# Substitutions in a minibinder against a cystatin domain protein

The target is a cystatin domain-containing protein from Pseudomonadota, and the sequence shown may be just one domain of it. Its binding site consists mainly of strands and neighbouring loops.

Target sequence: MSNNNIPGGWTAFNFDLTPEAQKVFKEAVNLVGATYTPIAFATQVVAGTNYSFLSKVQAVVPNAQLRVVKVHIHQPLQGQPHITQIIDIQP

Starting binder, 92 residues: SIEEFKSKKELIKAIKDIMKEYYNSSDVILKLLKKGIKSLEKNGTIIHIELYDKDAKYGTRLQVILDKDGNFYIRRGGNELLSKDFFLKLIQ

The two are predicted to dock like this:
Amino acid sequence: MSNNNIPGGWTAFNFDLTPEAQKVFKEAVNLVGATYTPIAFATQVVAGTNYSFLSKVQAVVPNAQLRVVKVHIHQPLQGQPHITQIIDIQP
Amino acid sequence: SIEEFKSKKELIKAIKDIMKEYYNSSDVILKLLKKGIKSLEKNGTIIHIELYDKDAKYGTRLQVILDKDGNFYIRRGGNELLSKDFFLKLIQ
């Protein structure tokens, strides 16, 4: 399969977090005030890789309810991954 | 909105003042923030801070960076977060 930086589709969500996905999440989610725990991820090939993580979130406050969000992260071909969007998921 | 601060002391005071608007208490977050600022000064990383109201459902997200002239910046973001490089381009 040839991929000359043409964006592909998104994979399905994978609930088995690979070591690479875990590293990307840990490096990009450098965040104070809440604990984010990844549940599942999907990828999209671009110039680099886009990640969509399903994540649990617990705010660092008393009696915080657990929330679920999508965290979008871009991993460039060179350099560190960074969060592009955090999307609240409503039931 | 983006605010500029000339020193770490001014940055920490500004974040403390913002935290007064939110329920997040405070010693744990301030300790983690001080560690984050050291990482920012050492490695030039961006810091993300989440602050919550008292029901923990609504709040704000802050992005903090340091430019090469030693100035700190706070951006109040929403759901979309900037990379460090793009954030630096906006303030130039």
């Amino acid at each position: 399969m040839s991929n000359n930086n043409i964006p592909g589709g998104w994979t399905a969500f994978n609930f088995d977090l690979t070591p690479e996905a875990q590293k990307v999440f840990k490096e990009a989610v450098n965040l104070v005030g809440a604990t984010y725990t990844p549940i599942a991820f999907a990828t999209q090939v671009v110039a680099g890789t886009n990640y969509s993580f399903l994540s649990k979130v617990q705010a660092v406050v008393p009696n915080a309810q657990l929330r679920v969000v999508k965290v979008h992260i871009h991993q460039p071909l060179q350099g560190q991954p960074h969060i592009t969007q955090i999307i609240d998921i409503q039931p | 909105s983006i605010e500029e601060f000339k020193s770490k002391k001014e940055l920490i005071k500004a974040i403390k003042d913002i935290m007064k608007e939110y329920y997040n208490s405070s010693d744990v977050i301030l300790k983690l923030l001080k560690k984050g600022i050291k990482s920012l000064e050492k490695n030039g990383t961006i810091i993300h801070i989440e602050l919550y109201d008292k029901d923990a459902k609504y709040g704000t997200r802050l992005q903090v960076i340091l430019d090469k002239d030693g100035n700190f910046y706070i951006r109040r973001g929403g759901n979309e977060l900037l990379s460090k490089d793009f954030f630096l381009k906006l303030i130039q």

All structures and binding changes here are computed predictions, not experimental observations.

At the start, His48 and Glu50 in the binder's second strand form backbone hydrogen bonds along target Asn30 to Val32. Binder loop residues Asn79 and Leu81 pair likewise with target Ile86 and Thr84, while binder Tyr23 rests on target Val61 and Pro62.

Every substitution is in the binder. Each mutant is made from, and compared with, the parent sequence, meaning the best design so far.

## Mutant 1

Should the combination of leucine 32 to phenylalanine, arginine 61 to tyrosine and leucine 81 to lysine be avoided?

Yes, predicted binding drops sharply, and no reliable complex emerges. In the parent, Leu32 touches target Val32, Arg61 touches target Ile86, and Leu81 lies against target Ile83 and Ile86. Lysine plausibly suits those hydrophobic isoleucines poorly, but any of the substitutions could be responsible.

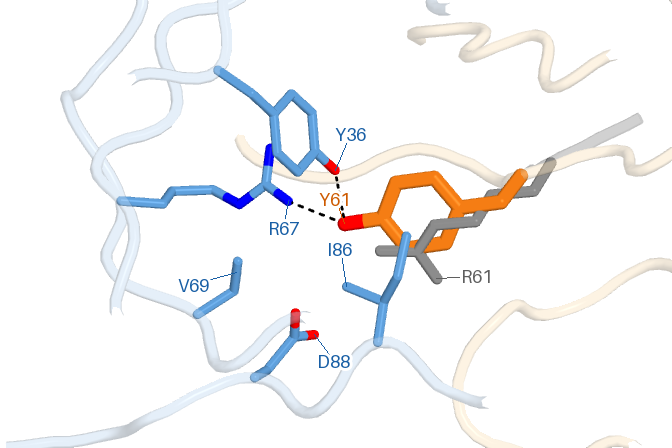
Arginine 61 to tyrosine near target Arg67 and Ile86, with the old side chain gray, the new one orange and target residues blue. Here and below, any dashes link polar atoms that lie close in one sampled model; the text follows the consensus of the predictions, so the two can differ.

## Mutant 2

Should we expect isoleucine 49 to asparagine to boost binding?

No, expect a steep decline, with no dependable placement of the binder. Ile49 only grazes target Val32, but it lies between binder His48 and Glu50. A polar replacement may destabilize the strand that presents them.

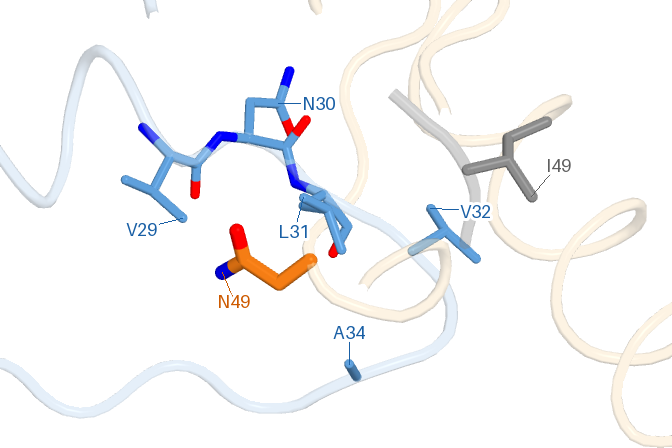
Isoleucine 49 to asparagine, laid onto the parent's pose beside target Leu31 and Val32.

## Mutant 3

Do tyrosine 52 to serine, arginine 61 to leucine and glutamate 80 to tyrosine make a better binder?

No, it is predicted to be much poorer, and its position is uncertain. The parent's Tyr52 touches target Ala59 and Val61 and hydrogen-bonds to target Arg67, while Arg61 and Glu80 meet target Ile86 and Gln85 respectively. Changing them together may remove too much support.

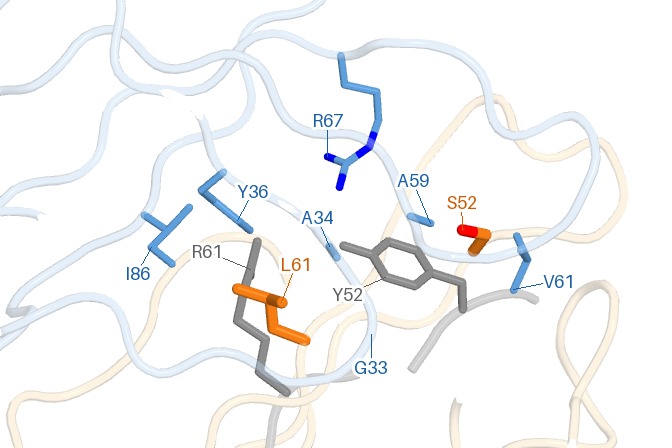
Tyrosine 52 to serine and arginine 61 to leucine, with target Ala59, Val61, Arg67 and Ile86.

## Mutant 4

Does glutamate 80 to lysine make binding tighter or looser?

Neither; predicted binding is about the same, and the parent sequence stays. Either side chain lies against target Gln85, suggesting that the sign of the charge matters little at this loop position.

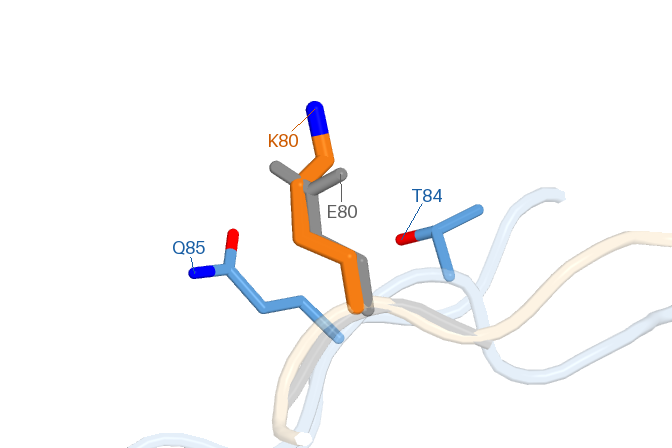
Glutamate 80 to lysine beside target Thr84 and Gln85.

## Mutant 5

With leucine 33 to isoleucine and serine 39 to lysine, does the mutant bind more tightly than its parent?

Yes, far more tightly in the model, and both substitutions enter the parent sequence. Both sit in the second helix, where residue 33 still only brushes target Val32 and residue 39 still has no lasting contact. Binder Ile29 gains packing against target Val60, so the helix may sit more favorably, though neither substitution can be credited alone.

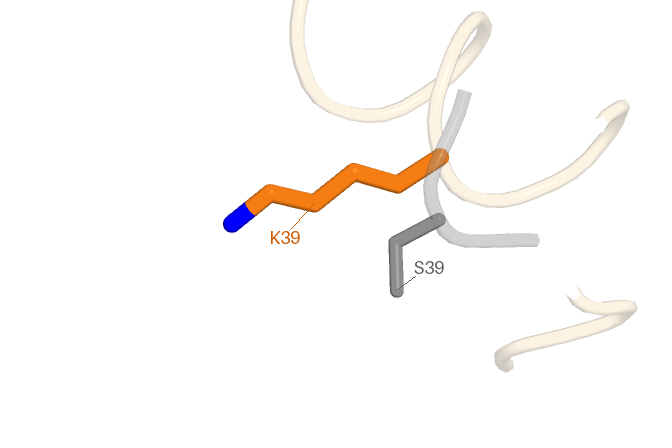
Serine 39 to lysine, with no target residue near enough to draw.

## Mutant 6

Should tyrosine 58 to leucine be avoided in this parent?

Yes, predicted binding falls steeply, and the binder has no trustworthy docked position. Tyr58 sits in a loop and only skims target Asp88, which does not explain so large a loss.

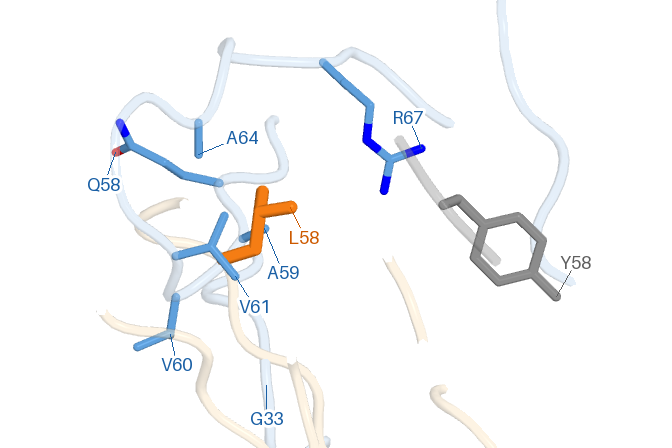
Tyrosine 58 to leucine, laid onto the parent's pose near target Val61, Ala64 and Arg67.

## Mutant 7

Is tyrosine 52 to serine likely to boost binding?

No, expect little change, so the parent sequence is kept. The ring's packing against target Ala34 and Ala59 gives way to faint contact with target Ala59 and Arg67. New contacts may compensate: binder Ile29, Glu50 and Tyr58 now meet target Gly33, Ala34 and Asp88 respectively.

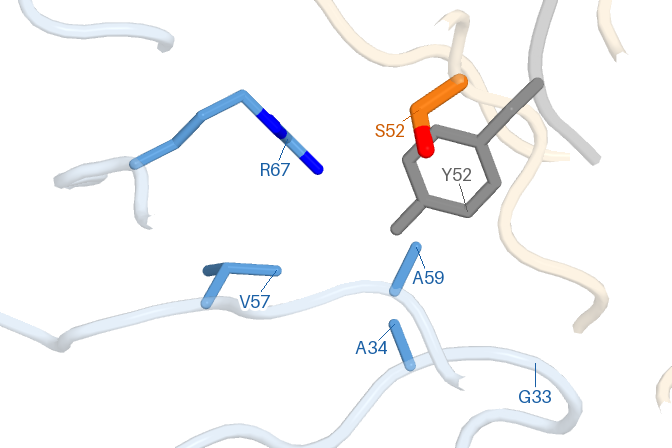
Tyrosine 52 to serine beside target Ala34, Ala59 and Arg67.

## Mutant 8

Is the version with glutamate 50 to aspartate and leucine 81 to lysine a better binder?

No, it is computed to be far poorer, with no convincing bound arrangement. The parent's Glu50 lies against target Leu31 and Tyr36 and hydrogen-bonds to that tyrosine. Aspartate may be too short to reach it, while lysine 81 would bring charge to target Ile83 and Ile86. Either could hurt.

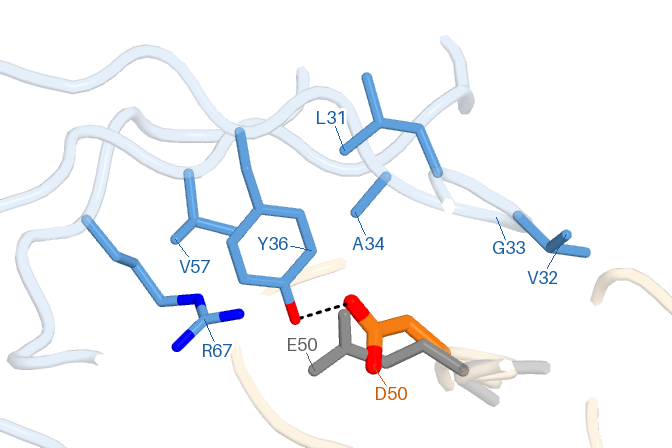
Glutamate 50 to aspartate near target Leu31, Val32 and Tyr36.

## Mutant 9

Do glutamate 50 to phenylalanine and tyrosine 52 to valine tighten or loosen binding?

They are predicted to loosen it greatly, leaving the binding geometry unresolved. Phenylalanine cannot reproduce the hydrogen bond to target Tyr36, and valine offers less surface to target Ala34 and Ala59. Since serine is tolerated at 52, position 50 is the likelier cause.

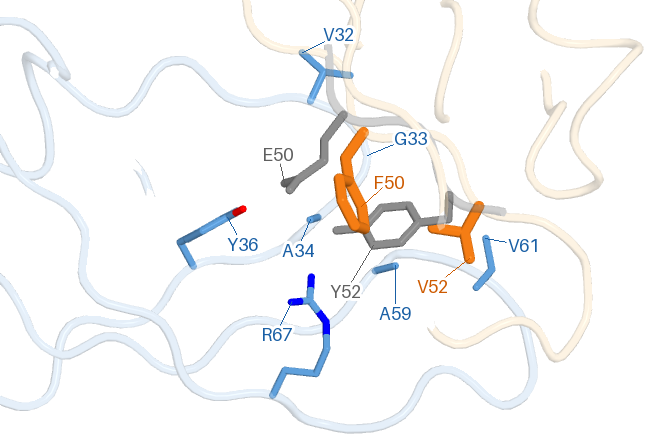
Glutamate 50 to phenylalanine and tyrosine 52 to valine, with target Ala34, Tyr36 and Ala59.

## Mutant 10

Does the mutant carrying leucine 32 to phenylalanine and leucine 81 to arginine bind more tightly?

No, much less tightly in the prediction. Phe32 makes fuller contact with target Val32, but Arg81 loses leucine's packing against target Ile83 and Ile86. The backbone bond to target Thr84 passes to binder Leu82, and binder Asn79 loses its bond to target Ile86. The loop appears to slip, perhaps for want of a hydrophobic anchor.

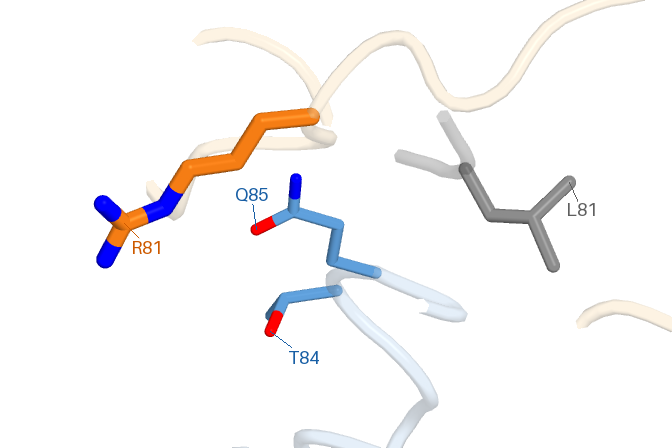
Leucine 81 to arginine near target Thr84 and Gln85, with the old binder laid onto the new pose.

## Mutant 11

Should we avoid combining serine 25 to asparagine, glutamate 80 to lysine and phenylalanine 86 to glutamate?

No, predicted binding improves, and all three join the parent sequence. Binder residues 25 and 86 have no persistent target contact before or after, and Lys80 keeps the contact with target Gln85. Binder Arg61 is no longer close to target Arg67, which may ease repulsion between positive charges. Lys80 alone is neutral in mutant 4, so the gain may need the other substitutions.

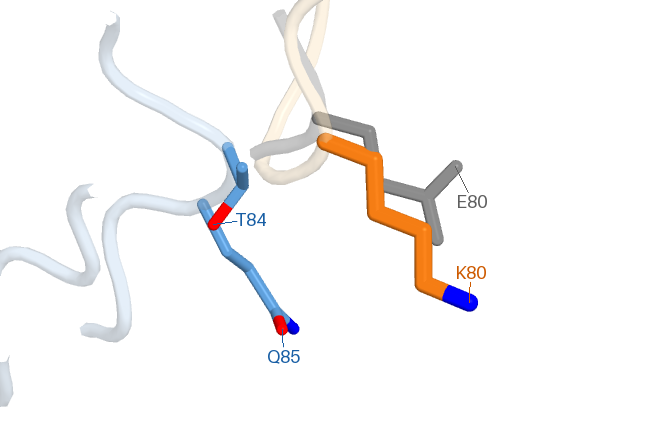
Glutamate 80 to lysine next to target Thr84 and Gln85.

## Mutant 12

Should we expect tyrosine 58 to leucine to boost binding in the present parent?

Yes, a boost is predicted, and Leu58 is carried forward. Neither side chain holds a steady target contact, and binder Thr45 loses a hydrogen bond to target Asn30, so the contacts do not explain the gain. The contrast with mutant 6 shows that a substitution's effect can depend on the surrounding sequence.

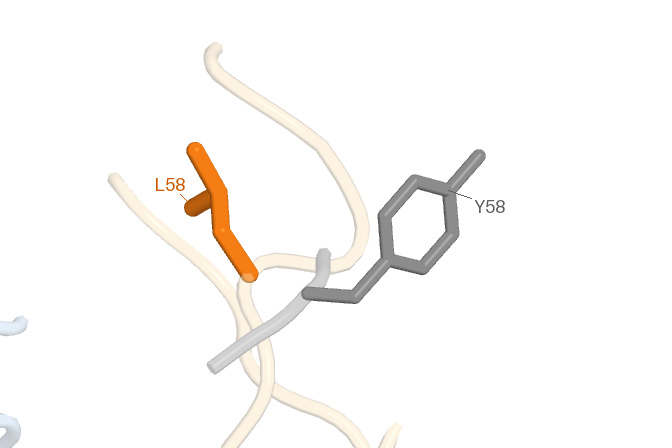
Tyrosine 58 to leucine, with no target residue within drawing range.

## Mutant 13

Does glutamate 50 to phenylalanine alone make a better binder?

No, the model makes it a much poorer one. Phe50 keeps the backbone bond to target Val32 and touches target Leu31 and Ile86, but loses both packing and hydrogen bonding with target Tyr36. Binder His48 also loses a hydrogen bond to the backbone of target Asn30, as does binder Tyr52 with target Arg67. Hydrophobic bulk seems a poor exchange for these polar links.

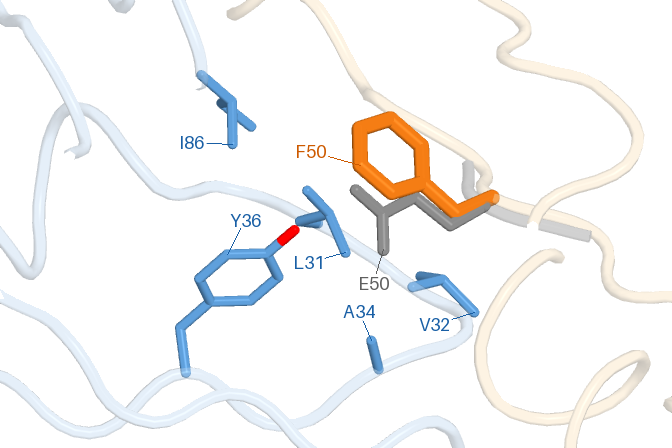
Glutamate 50 to phenylalanine among target Leu31, Tyr36 and Ile86.

## Mutant 14

With serine 83 to tyrosine, does the binder hold more tightly or more loosely?

Far more loosely, according to the prediction. This loop position still touches target His82, but binder His48 loses a hydrogen bond to the backbone of target Asn30. The large ring may nudge the binder out of alignment.

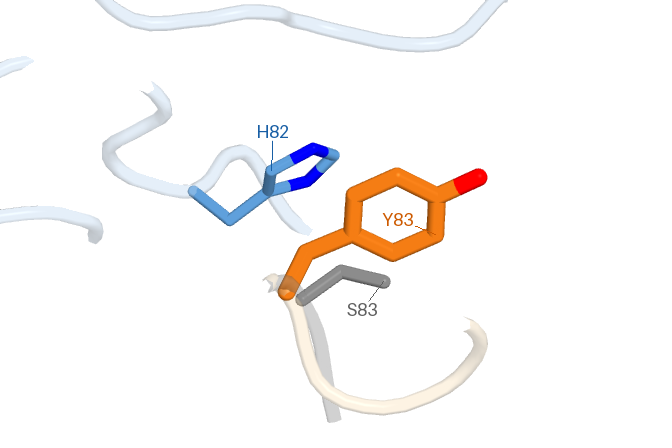
Serine 83 to tyrosine beside target His82.

## Mutant 15

Do leucine 32 to isoleucine and isoleucine 47 to alanine give tighter binding?

No, modelled binding is much weaker. Ile32 now meets target Gly33 and Val60, while Ala47 loses a faint contact with target Asn30. Binder Lys35 and Lys39 gain contacts, but binder Tyr23, Asn24 and Ile29 lose theirs with target Pro62, Val61 and Val60 respectively. The second helix may shift at the expense of the grip on that target loop.

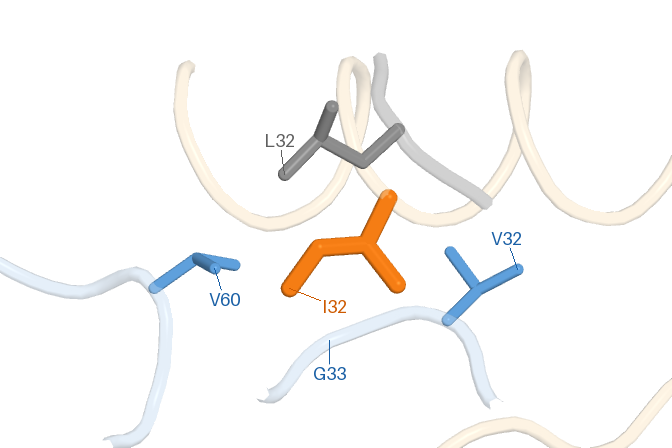
Leucine 32 to isoleucine near target Val32, Gly33 and Val60, with the old binder laid onto the new pose.

## Mutant 16

Should glutamate 50 to isoleucine be avoided?

Yes, computed binding drops sharply. Ile50 retains packing against target Leu31 and the backbone bond to target Val32, but loses target Tyr36. Binder His48 also gives up a hydrogen bond to target Asn30 and contact with target Ile83. Isoleucine generally suits strands, so the missing carboxylate is the likely problem.

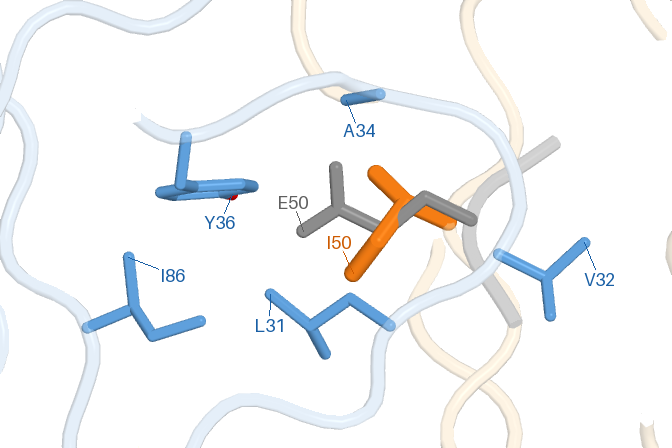
Glutamate 50 to isoleucine with target Leu31, Val32 and Tyr36.

## Mutant 17

Should we expect a boost from arginine 61 to proline?

No, expect a large decline. Pro61 still touches target Ile86, but binder Asn79 loses its backbone bond to that residue, and binder Tyr23 and Asn24 part from target Pro62 and Val61. Proline lacks a backbone amide hydrogen and may distort the third strand, where it sits.

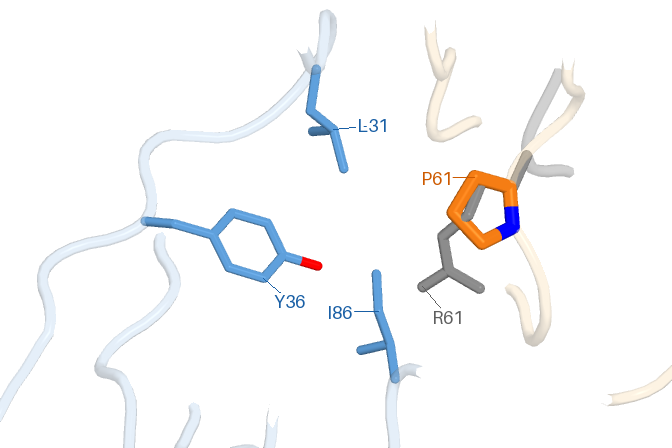
Arginine 61 to proline near target Leu31, Tyr36 and Ile86.

## Mutant 18

Is the mutant with glutamate 50 to lysine and glutamate 86 to aspartate a better binder?

No, it is predicted to be far poorer and cannot be placed reliably. Binder Glu86, in the third helix, only grazes target His82. Suspicion falls more on Lys50, which reverses the charge and cannot accept a hydrogen bond from target Tyr36, although the effects are not separated.

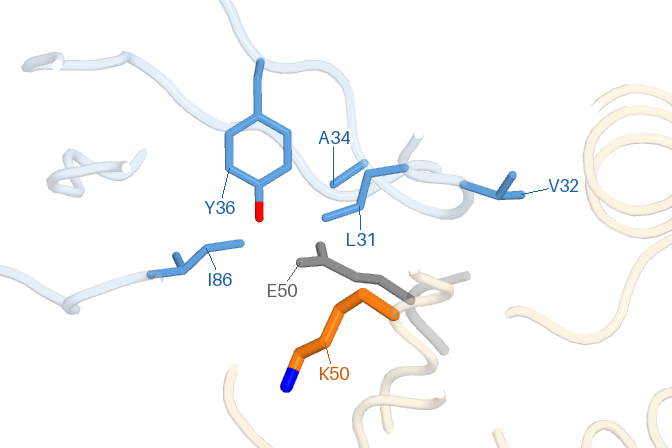
Glutamate 50 to lysine beside target Leu31 and Tyr36.

## Mutant 19

Do alanine 56 to glutamate and serine 83 to alanine make binding tighter or looser?

Much looser, the model predicts. In its loop, Glu56 gains packing against target Val61 and Ala64 and a hydrogen bond to the backbone of target Gln65, while Ala83 still touches target His82. However, binder Tyr23 loses target Pro62, and binder His48 loses a hydrogen bond to target Asn30. These losses may outweigh the local gains.

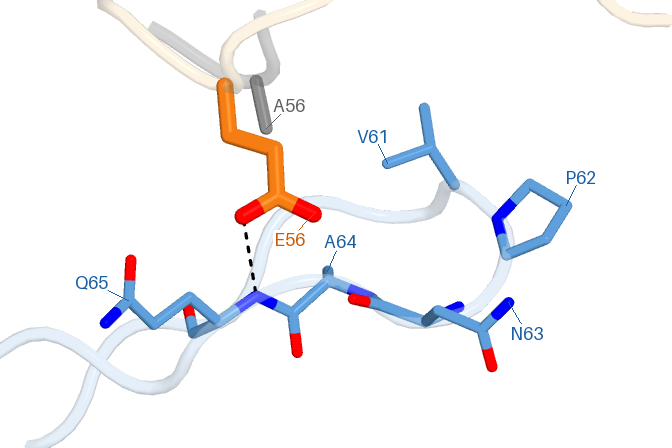
Alanine 56 to glutamate with target Val61, Ala64 and Gln65.

## The final design and what the target wants

Mutant 12 is the best overall, with predicted binding far better than the start and a confidently modelled interface. It carries serine 25 to asparagine, leucine 33 to isoleucine, serine 39 to lysine, tyrosine 58 to leucine, glutamate 80 to lysine and phenylalanine 86 to glutamate.

Final sequence: SIEEFKSKKELIKAIKDIMKEYYNNSDVILKLIKKGIKKLEKNGTIIHIELYDKDAKLGTRLQVILDKDGNFYIRRGGNKLLSKDEFLKLIQ

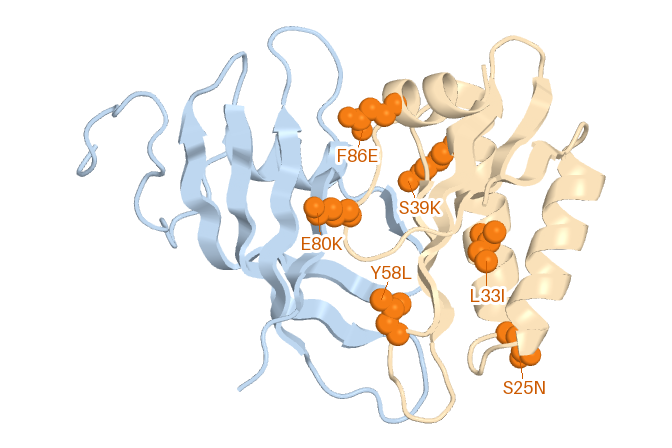
The final complex, with the target pale blue, the binder pale orange and side chains that differ from the start as orange spheres.

The predictions favor backbone pairing along two stretches of the target: binder His48 and Glu50 with target Asn30 and Val32, and binder Asn79 and Leu81 with target Ile86 and Thr84. They favor glutamate at binder position 50, probably for its hydrogen bond to target Tyr36. Hydrophobic leucine at 81 appears to suit target Ile83 and Ile86, though it is never changed alone. Binder Tyr23, Asn24 and Ile29 add a hold on the target loop from Val60 to Pro62.

Within the binder, the predictions prefer small serine to tyrosine at 83 and hydrophobic isoleucine to asparagine at 49, while tolerating serine at 52 and either glutamate or lysine at 80. They argue against replacing Glu50, putting proline at 61 and, less certainly, placing positive charge at 81. The predicted gains come from mutants that preserve the central contacts and mostly alter residues at or beyond the edge of the interface.